Biochemist: Which surface of the target, UPF0102 protein HY57_06260 from Xanthomonadales, does this nanobody cover?

The target sequence is: MRAAGAAFEQRACVELQRAGFVLLDRNYTTRYGELDLVMLEGDTVVFVEVRHRLHASHGGAAASVTASKQARLVAAAQLWLSTHPKHAQHACRFDVVSYDGAGANARMAHWRHAFESC

The starting nanobody is: EVQLVESGGGLVQPGGSLRLSCAASGFTISSMMMAWYRQAPGKGRELVAGILTFGGTIYADSVKGRFTISRDNAKNTLYLQMNSLRPEDTAVYYCAAIGHRLGSGSGYAHWGQGTLVTVSS

Predicted starting complex, target first:
């Protein structure tokens, strides 16, 4: 479970909203997977995975999402779209927001189109 | 090019059963999440049941234990077995495919035309 992840999820939400994203949903959980944030950027539904690492030894690798995690994210996105069919008409993508470091000084990076699905 | 054609709707008494079929063309149904939705008069479309690409299923609480979603990949056909039907199950039932390239800009749900199920005593 990600108790520390909830604080960073809120920070990511605020930062994305400042960048013009609109929040559609958060903490969407199914037995097949979960979505941290579902945002809208223009006409594109953006599924955002928020990650946090205390040490930054894994620079670009922090944005990487394992094949297993990708499959769970895709399943959760499919389920979200199935219950929000109006939004299933729009383009969709997966982004990663990563935080490296501790507390308020953690460095944020936003990785657009972090992986392809299907 | 994607087409979904529902069949099997009709009039049935409470407690009865129906089996809906959805013949798919233009894609392989195992490559997309497949789902049944329903829309009662004056209401929005609601998800009834879904089957994900890997085979996992989901059901609305109102139909759990009574309805079963399944697919026959060889026939490229989705099914909904509806047992113990109730008047509140009366609706137009729609087949849908939700499986698109996320991040490509070209994803959306594909819908059938619907088949009417009426449950009336």
């Amino acid at each position: 479970m990600r108790a520390a992840g909830a604080a960073f999820e809120q920070r990511a939400c605020v930062e994305l909203q400042r960048a013009g994203f609109v929040l559609l949903d958060r903490n969407y959980t199914t037995r097949y997977g979960e979505l941290d944030l579902v945002m809208l950027e223009g006409d594109t539904v953006v599924f955002v995975e928020v990650r946090h690492r205390l040490h930054a030894s894994h620079g670009g690798a922090a944005a990487s999402v394992t094949a297993s995690k990708q499959a769970r994210l895709v399943a959760a996105a499919q389920l979200w779209l199935s219950t929000h069919p109006k939004h299933a008409q729009h383009a969709c993508r997966f982004d990663v927001v990563s935080y490296d470091g501790a507390g308020a000084n953690a460095r944020m990076a936003h990785w657009r189109h972090a992986f392809e699905s299907c | 090019e994607v087409q979904l054609v529902e069949s099997g709707g009709g009039l049935v008494q409470p407690g009865g059963s129906l089996r809906l079929s959805c013949a798919a063309s233009g894609f392989t149904i195992s490559s997309m999440m497949m789902a049944w939705y329903r829309q009662a008069p004056g209401k929005g479309r609601e998800l009834v049941a879904g089957i994900l690409t890997f085979g996992g299923t989901i059901y609305a609480d109102s139909v759990k234990g009574r309805f079963t979603i399944s697919r026959d990949n060889a026939k490229n056909t989705l099914y909904l077995q509806m047992n113990s039907l109730r008047p509140e199950d009366t609706a137009v039932y729609y087949c849908a495919a939700i499986g698109h390239r996320l991040g490509s800009g070209s994803g959306y749900a594909h819908w059938g035309q619907g088949t009417l199920v009426t449950v009336s005593s």

Structural biologist: It covers a helix bearing the target's Ala75, Gln78, Leu79, Leu81 and Ser82, plus loops around Tyr32 and Ala88. Nothing here is measured; structures and outcomes alike are computed predictions. Numbering is sequential along each chain and follows no antibody scheme.

Biochemist: What does the first round give, with tryptophan in place of both Met33 and Arg101 in the binder?

Structural biologist: Met33, in CDR1, rests against the target's Gln78, Leu79 and Ser82, while Arg101, in CDR3, grazes its Cys118. The pair is expected to hurt. No reliable pose emerges; an indole may be too bulky beside the helix, but neither substitution is isolated.

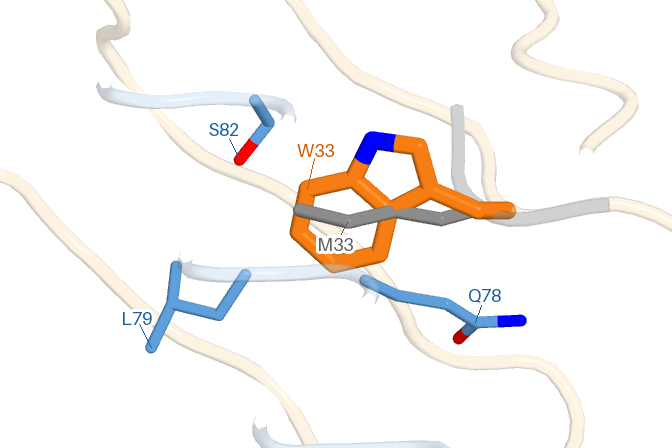
Tryptophan (orange) in place of binder Met33 (gray), with target Gln78, Leu79 and Ser82 in blue. In every panel, a dashed line is a polar contact in that particular model; only those that persist from model to model count as bonds in the text.

Biochemist: And tryptophan in place of Met33 with tyrosine in place of His100?

Structural biologist: Met33 lies on the helix, and His100 in CDR3 brushes the target's Ser117 and Cys118. This too is predicted to be deleterious. The binder's placement is uncertain, and suspicion falls on the tryptophan common to both rounds.

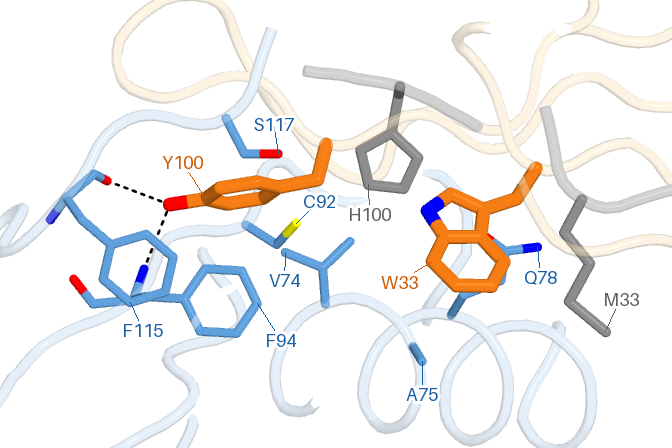
Tyrosine in place of His100 and tryptophan in place of Met33, with target residues including Gln78, Phe94 and Ser117.

Biochemist: What about valine in place of Arg101, alone?

Structural biologist: The arginine has only that marginal contact with target Cys118. Valine is predicted to be neutral, so the start remains the best design so far. It touches the same cysteine just as lightly, suggesting that the charge contributes little in this pose.

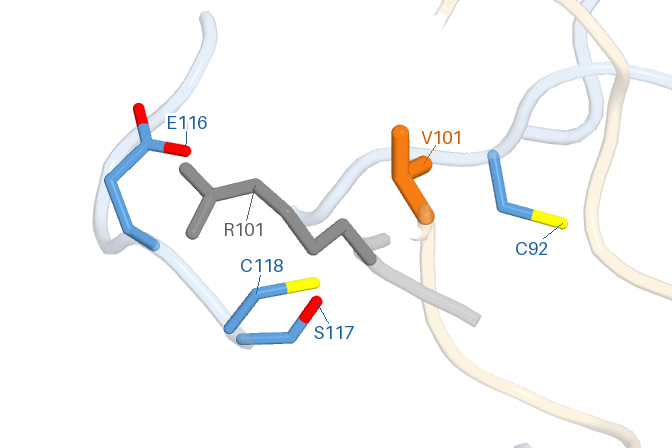
Valine in place of Arg101, with target Cys92, Glu116, Ser117 and Cys118.

Biochemist: In CDR2, how do leucine in place of Thr53 and valine in place of Gly56 fare?

Structural biologist: Thr53 just reaches the target's Gln78, and Gly56 its Tyr32. Together the substitutions are expected to hurt. There is no dependable pose to inspect, though both add bulk, and losing glycine could strain the loop.

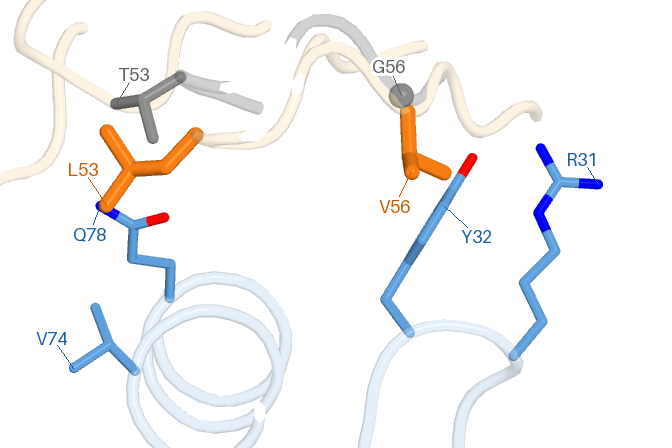
Leucine in place of Thr53 and valine in place of Gly56, overlaid on the earlier pose with target Arg31, Tyr32, Val74 and Gln78.

Biochemist: Suppose we have aspartate in place of Leu52 and glutamate in place of Gly105?

Structural biologist: Leu52 in CDR2 nestles among the target's Tyr32, Ala75 and Leu79; Gly105 in CDR3 has no lasting contact. The combination is predicted to be deleterious. The complex is poorly defined, plausibly because burying a carboxylate in that hydrophobic patch is costly.

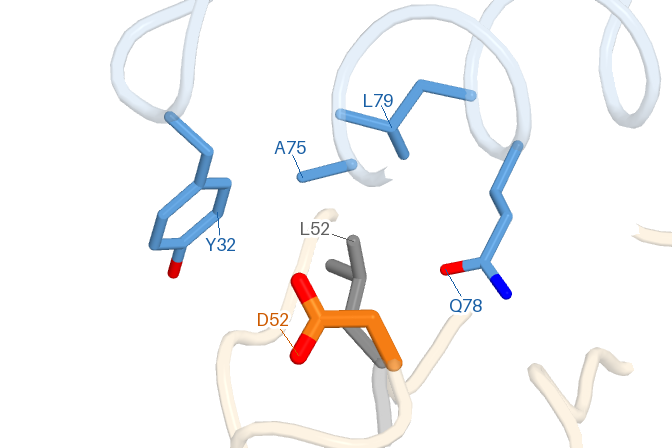
Aspartate in place of Leu52, overlaid on the earlier pose with target Tyr32, Ala75, Gln78 and Leu79.

Biochemist: What of phenylalanine in place of Met33 and alanine in place of Leu102?

Structural biologist: Met33 meets the target's Gln78, Leu79 and Ser82, whereas Leu102 in CDR3 has no consistent partner. This round is expected to hurt. Again a ring at position 33 accompanies an unsettled pose, which hints at crowding.

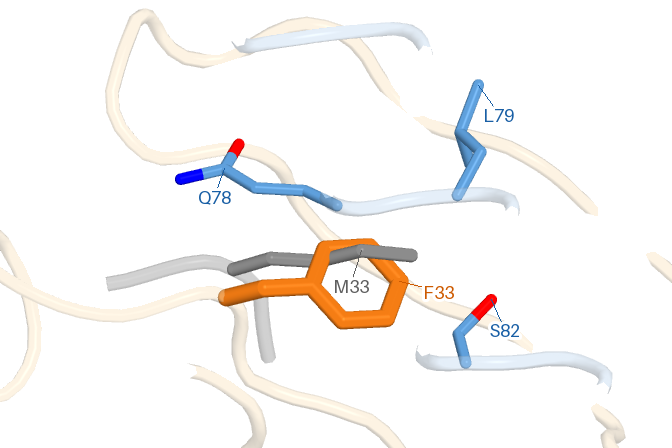
Phenylalanine in place of Met33, with target Gln78, Leu79 and Ser82.

Biochemist: And aspartate in place of Gly105 by itself?

Structural biologist: The glycine doesn't steadily engage the target, and the substitution is expected to make little difference, so it isn't kept. Aspartate finds no partner either. Since an acid is tolerated here, Asp52 looks the likelier culprit in the earlier pair.

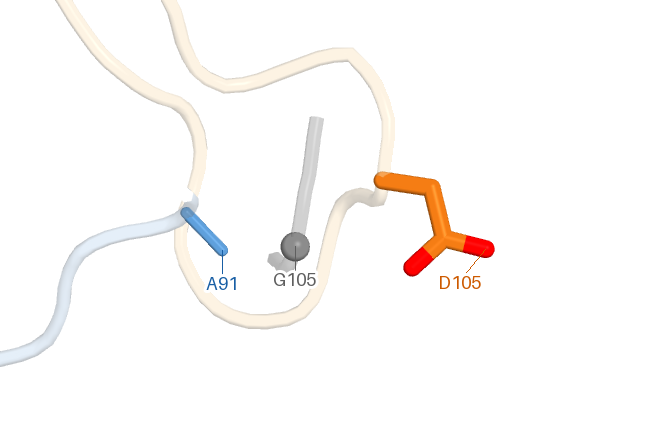
Aspartate in place of Gly105, with target Ala91.

Biochemist: How about histidine in place of Met33 and threonine in place of Gly107?

Structural biologist: Met33 sits against the helix, and Gly107 in CDR3 skims the target loop from Ala88 to Ala91. These are predicted to be deleterious together. With no trustworthy pose, I can't tell whether the ring, the branched threonine or both are responsible.

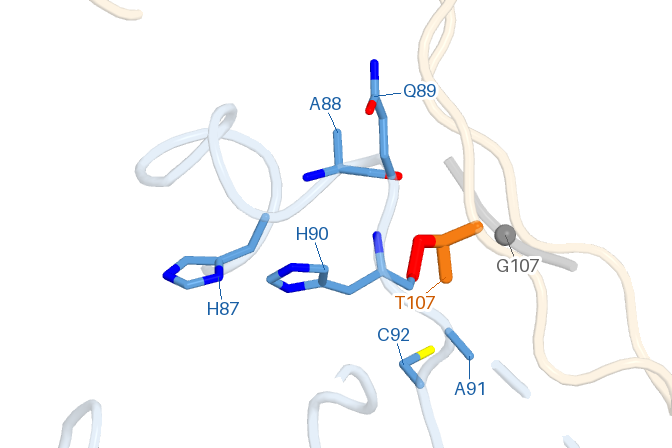
Threonine in place of Gly107, with target His87 through Cys92.

Biochemist: What happens with isoleucine in place of Thr53 and histidine in place of Ile58?

Structural biologist: Thr53 lightly touches the target's Gln78, and Ile58, also in CDR2, leans on its Leu79. The pair is expected to hurt. The contacts can't be read with confidence, but this is another setback involving a larger hydrophobic residue at 53.

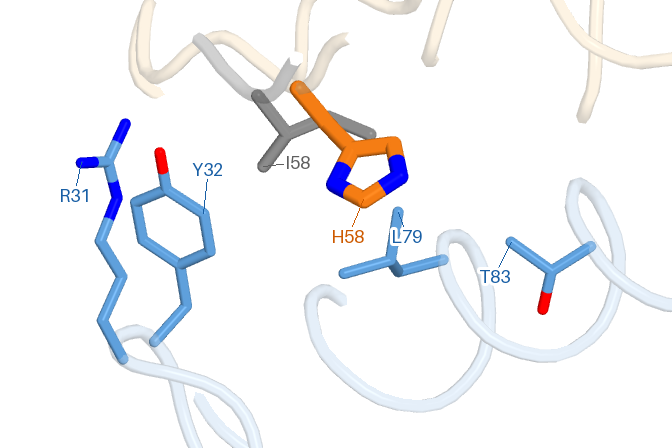
Histidine in place of Ile58, with target Arg31, Tyr32, Leu79 and Thr83.

Biochemist: And valine in place of Ile98?

Structural biologist: Ile98 in CDR3 presses against the target's Leu81 and Ser82. Shortening it is predicted to be deleterious. Removing just one methyl group leaves the pose in doubt, so close hydrophobic packing probably matters here.

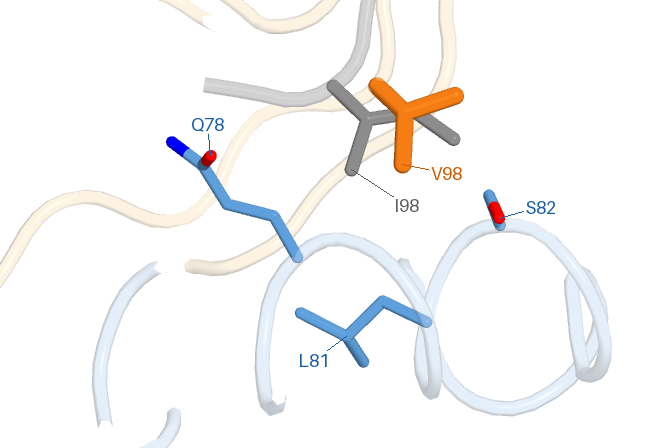
Valine in place of Ile98, with target Gln78, Leu81 and Ser82.

Biochemist: What does tryptophan in place of Tyr108 do?

Structural biologist: Tyr108 in CDR3 shares a backbone-to-backbone hydrogen bond with target Ala88. The substitution is predicted to be neutral, and the start is still the best design so far. Tryptophan keeps that bond and adds packing against the target's Leu81, Cys92, Phe94 and Cys118. The contacts don't explain why this brings no gain.

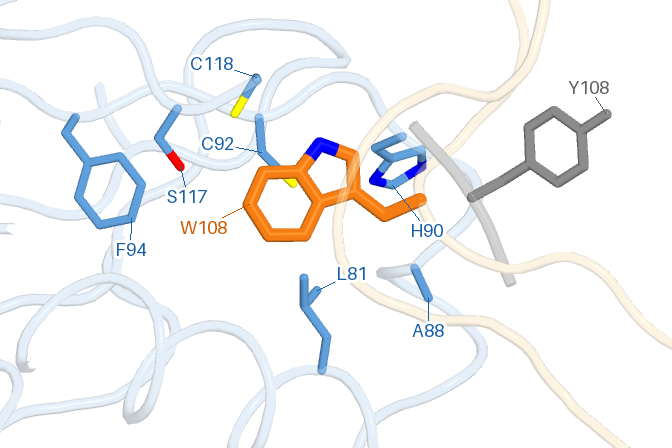
Tryptophan in place of Tyr108, with target residues including Leu81, Ala88, Cys92, Phe94 and Cys118.

Biochemist: What about histidine in place of Ile58, alone?

Structural biologist: The isoleucine lies against target Leu79. Histidine is expected to help, and this becomes the best design so far. It preserves that packing, while binder Thr53 gains a hydrogen bond to target Gln78 and binder Ala109 loses its backbone bond to target Ala88. The benefit may come from CDR2 settling differently. It also points to Ile53 as the problem when the two were paired.

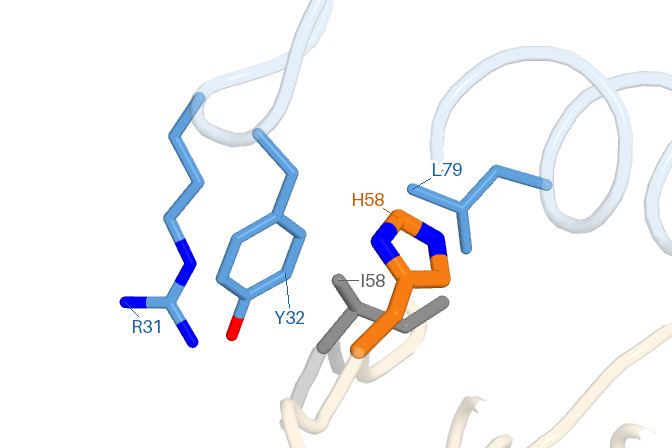
Histidine in place of Ile58, with target Arg31, Tyr32 and Leu79.

Biochemist: With His58 carried forward, how does tyrosine in place of both Ile98 and His100 fare?

Structural biologist: In this design Ile98 only grazes the target's Leu81 and Ser82, and His100 its Cys92, Ser117 and Cys118. The round is predicted to be strongly deleterious. No clear pose survives. Taken with the valine result, position 98 may need a particular size, although Tyr100 could share the blame.

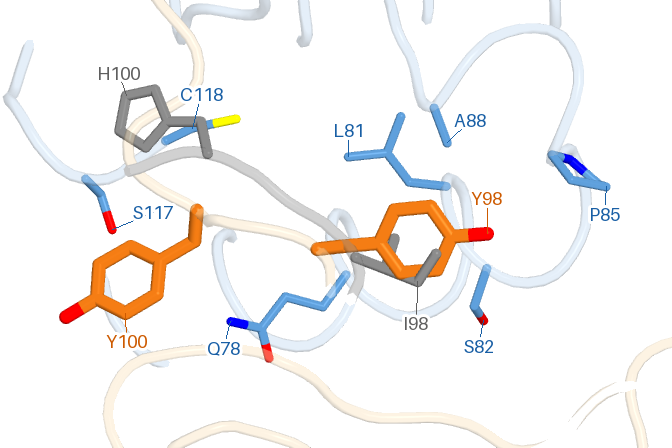
Tyrosine in place of both Ile98 and His100, overlaid on the earlier pose with target residues including Leu81, Ser82, Ser117 and Cys118.

Biochemist: And threonine in place of Leu52 with tyrosine in place of Ala109?

Structural biologist: Leu52 contacts the target's Tyr32, Ala75, Gln78 and Leu79, and the backbone of Ala109 in CDR3 hydrogen-bonds to its Gln89. This is expected to hurt badly. The binder can't be placed reliably. Threonine, like aspartate, may be too short and polar for the patch, or tyrosine may crowd the target loop.

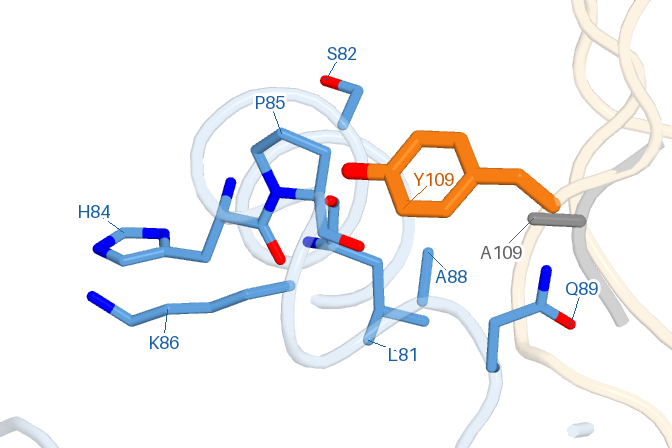
Tyrosine in place of Ala109, overlaid on the earlier pose with target residues including Pro85, Ala88 and Gln89.

Biochemist: What follows from alanine in place of Met33 and glutamate in place of Gly105?

Structural biologist: Met33 now rests on the target's Gln78 and Ser82, and Gly105 brushes its Ala91. The pair is predicted to be beneficial, and both are carried forward. Ala33 still meets target Gln78, while Glu105 has no stable contact. Binder Thr53 gains packing against that glutamine, and His58 a hydrogen bond to target Ser82, though binder Tyr37 and Leu52 lose their packing with target Ser82 and Leu79, respectively. A small residue at 33 may let the helix settle where rings would obstruct it, but alanine's share isn't isolated.

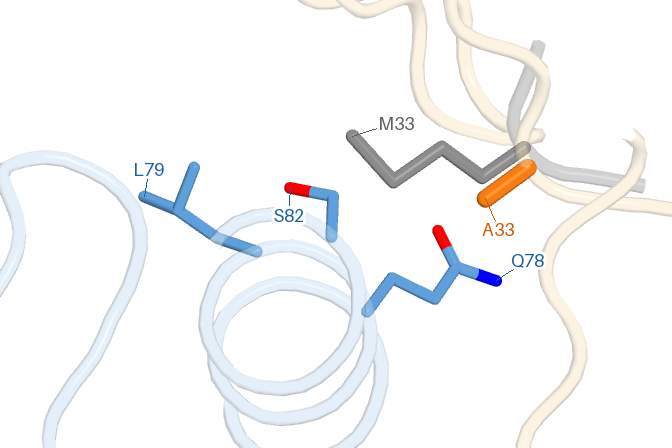
Alanine in place of Met33, with target Gln78, Leu79 and Ser82.

Biochemist: How about serine in place of Thr53 and arginine in place of Phe54?

Structural biologist: Thr53 lies against target Gln78 and hydrogen-bonds to it through both backbone and side chain; Phe54 covers the target's Tyr32 and Ala75. These substitutions are expected to help, giving a new best design so far. Ser53 retains both bonds without the packing, and Arg54 only just reaches target Ala71. A small hydroxyl residue seems to suit 53, but the contacts don't account for the gain, and neither substitution can be credited alone.

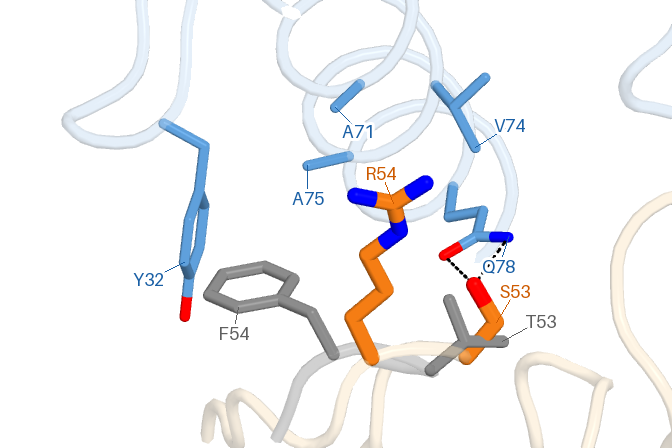
Serine in place of Thr53 and arginine in place of Phe54, with target Tyr32, Ala71, Val74, Ala75 and Gln78.

Biochemist: And glycine in place of Arg101 with phenylalanine in place of His110?

Structural biologist: Arg101 by now forms a salt bridge with the target's Asp43, while His110 in CDR3 skims its Gln89. The pair is predicted to be deleterious and is dropped. Gly101 grazes target Cys92, Phe110 has no regular partner, and the pose shifts. Binder Leu52, Ile98 and Leu102 gain packing with target Leu79, Ala88 and Cys92, respectively, but binder Leu47 loses it with target Ser82 and Thr83, as does Ala96 with target Gln89. The missing salt bridge is a plausible cause; valine was tolerated at 101 when there was no bridge to lose.

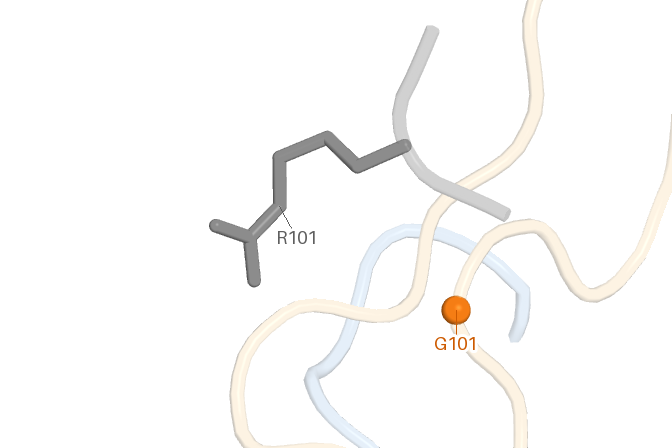
Glycine in place of Arg101, with the old binder overlaid on the new pose and no target residue near enough to draw.

Biochemist: Which design ranks best overall?

Structural biologist: The one carrying Ala33, Ser53, Arg54, His58 and Glu105. It is predicted to be far better than the start, with a confidently modelled interface.

Its sequence is: EVQLVESGGGLVQPGGSLRLSCAASGFTISSMAMAWYRQAPGKGRELVAGILSRGGTHYADSVKGRFTISRDNAKNTLYLQMNSLRPEDTAVYYCAAIGHRLGSESGYAHWGQGTLVTVSS

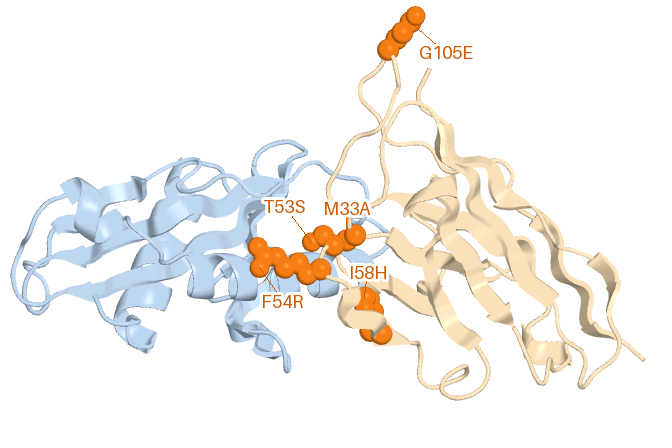
The whole final complex, with the target pale blue, the binder pale orange and side chains that differ from the start as orange spheres.

Biochemist: So what does this target want from a binder?

Structural biologist: Along the helix, the predictions favor fitted aliphatic side chains: binder Leu52 against the target's Tyr32, Ala75 and Gln78, Ile98 against its Leu81 and Ser82, and framework Leu47 against its Ser82 and Thr83. They also favor polar partners, with binder Ser53 hydrogen-bonding to target Gln78, and binder His58 and Tyr37 to target Ser82, beside a small residue at binder position 33.

At the target's loops, the favored design pairs the backbones of binder Gly99 and His100 with those of target Ala88 and His90, and offers Arg101 to target Asp43.

On the binder, the predictions argue against shortening Ile98. Less certainly, because those substitutions come in pairs, they disfavor rings at 33 or 98, short polar residues at 52, larger hydrophobic ones at 53, and removing Arg101 once its salt bridge has formed.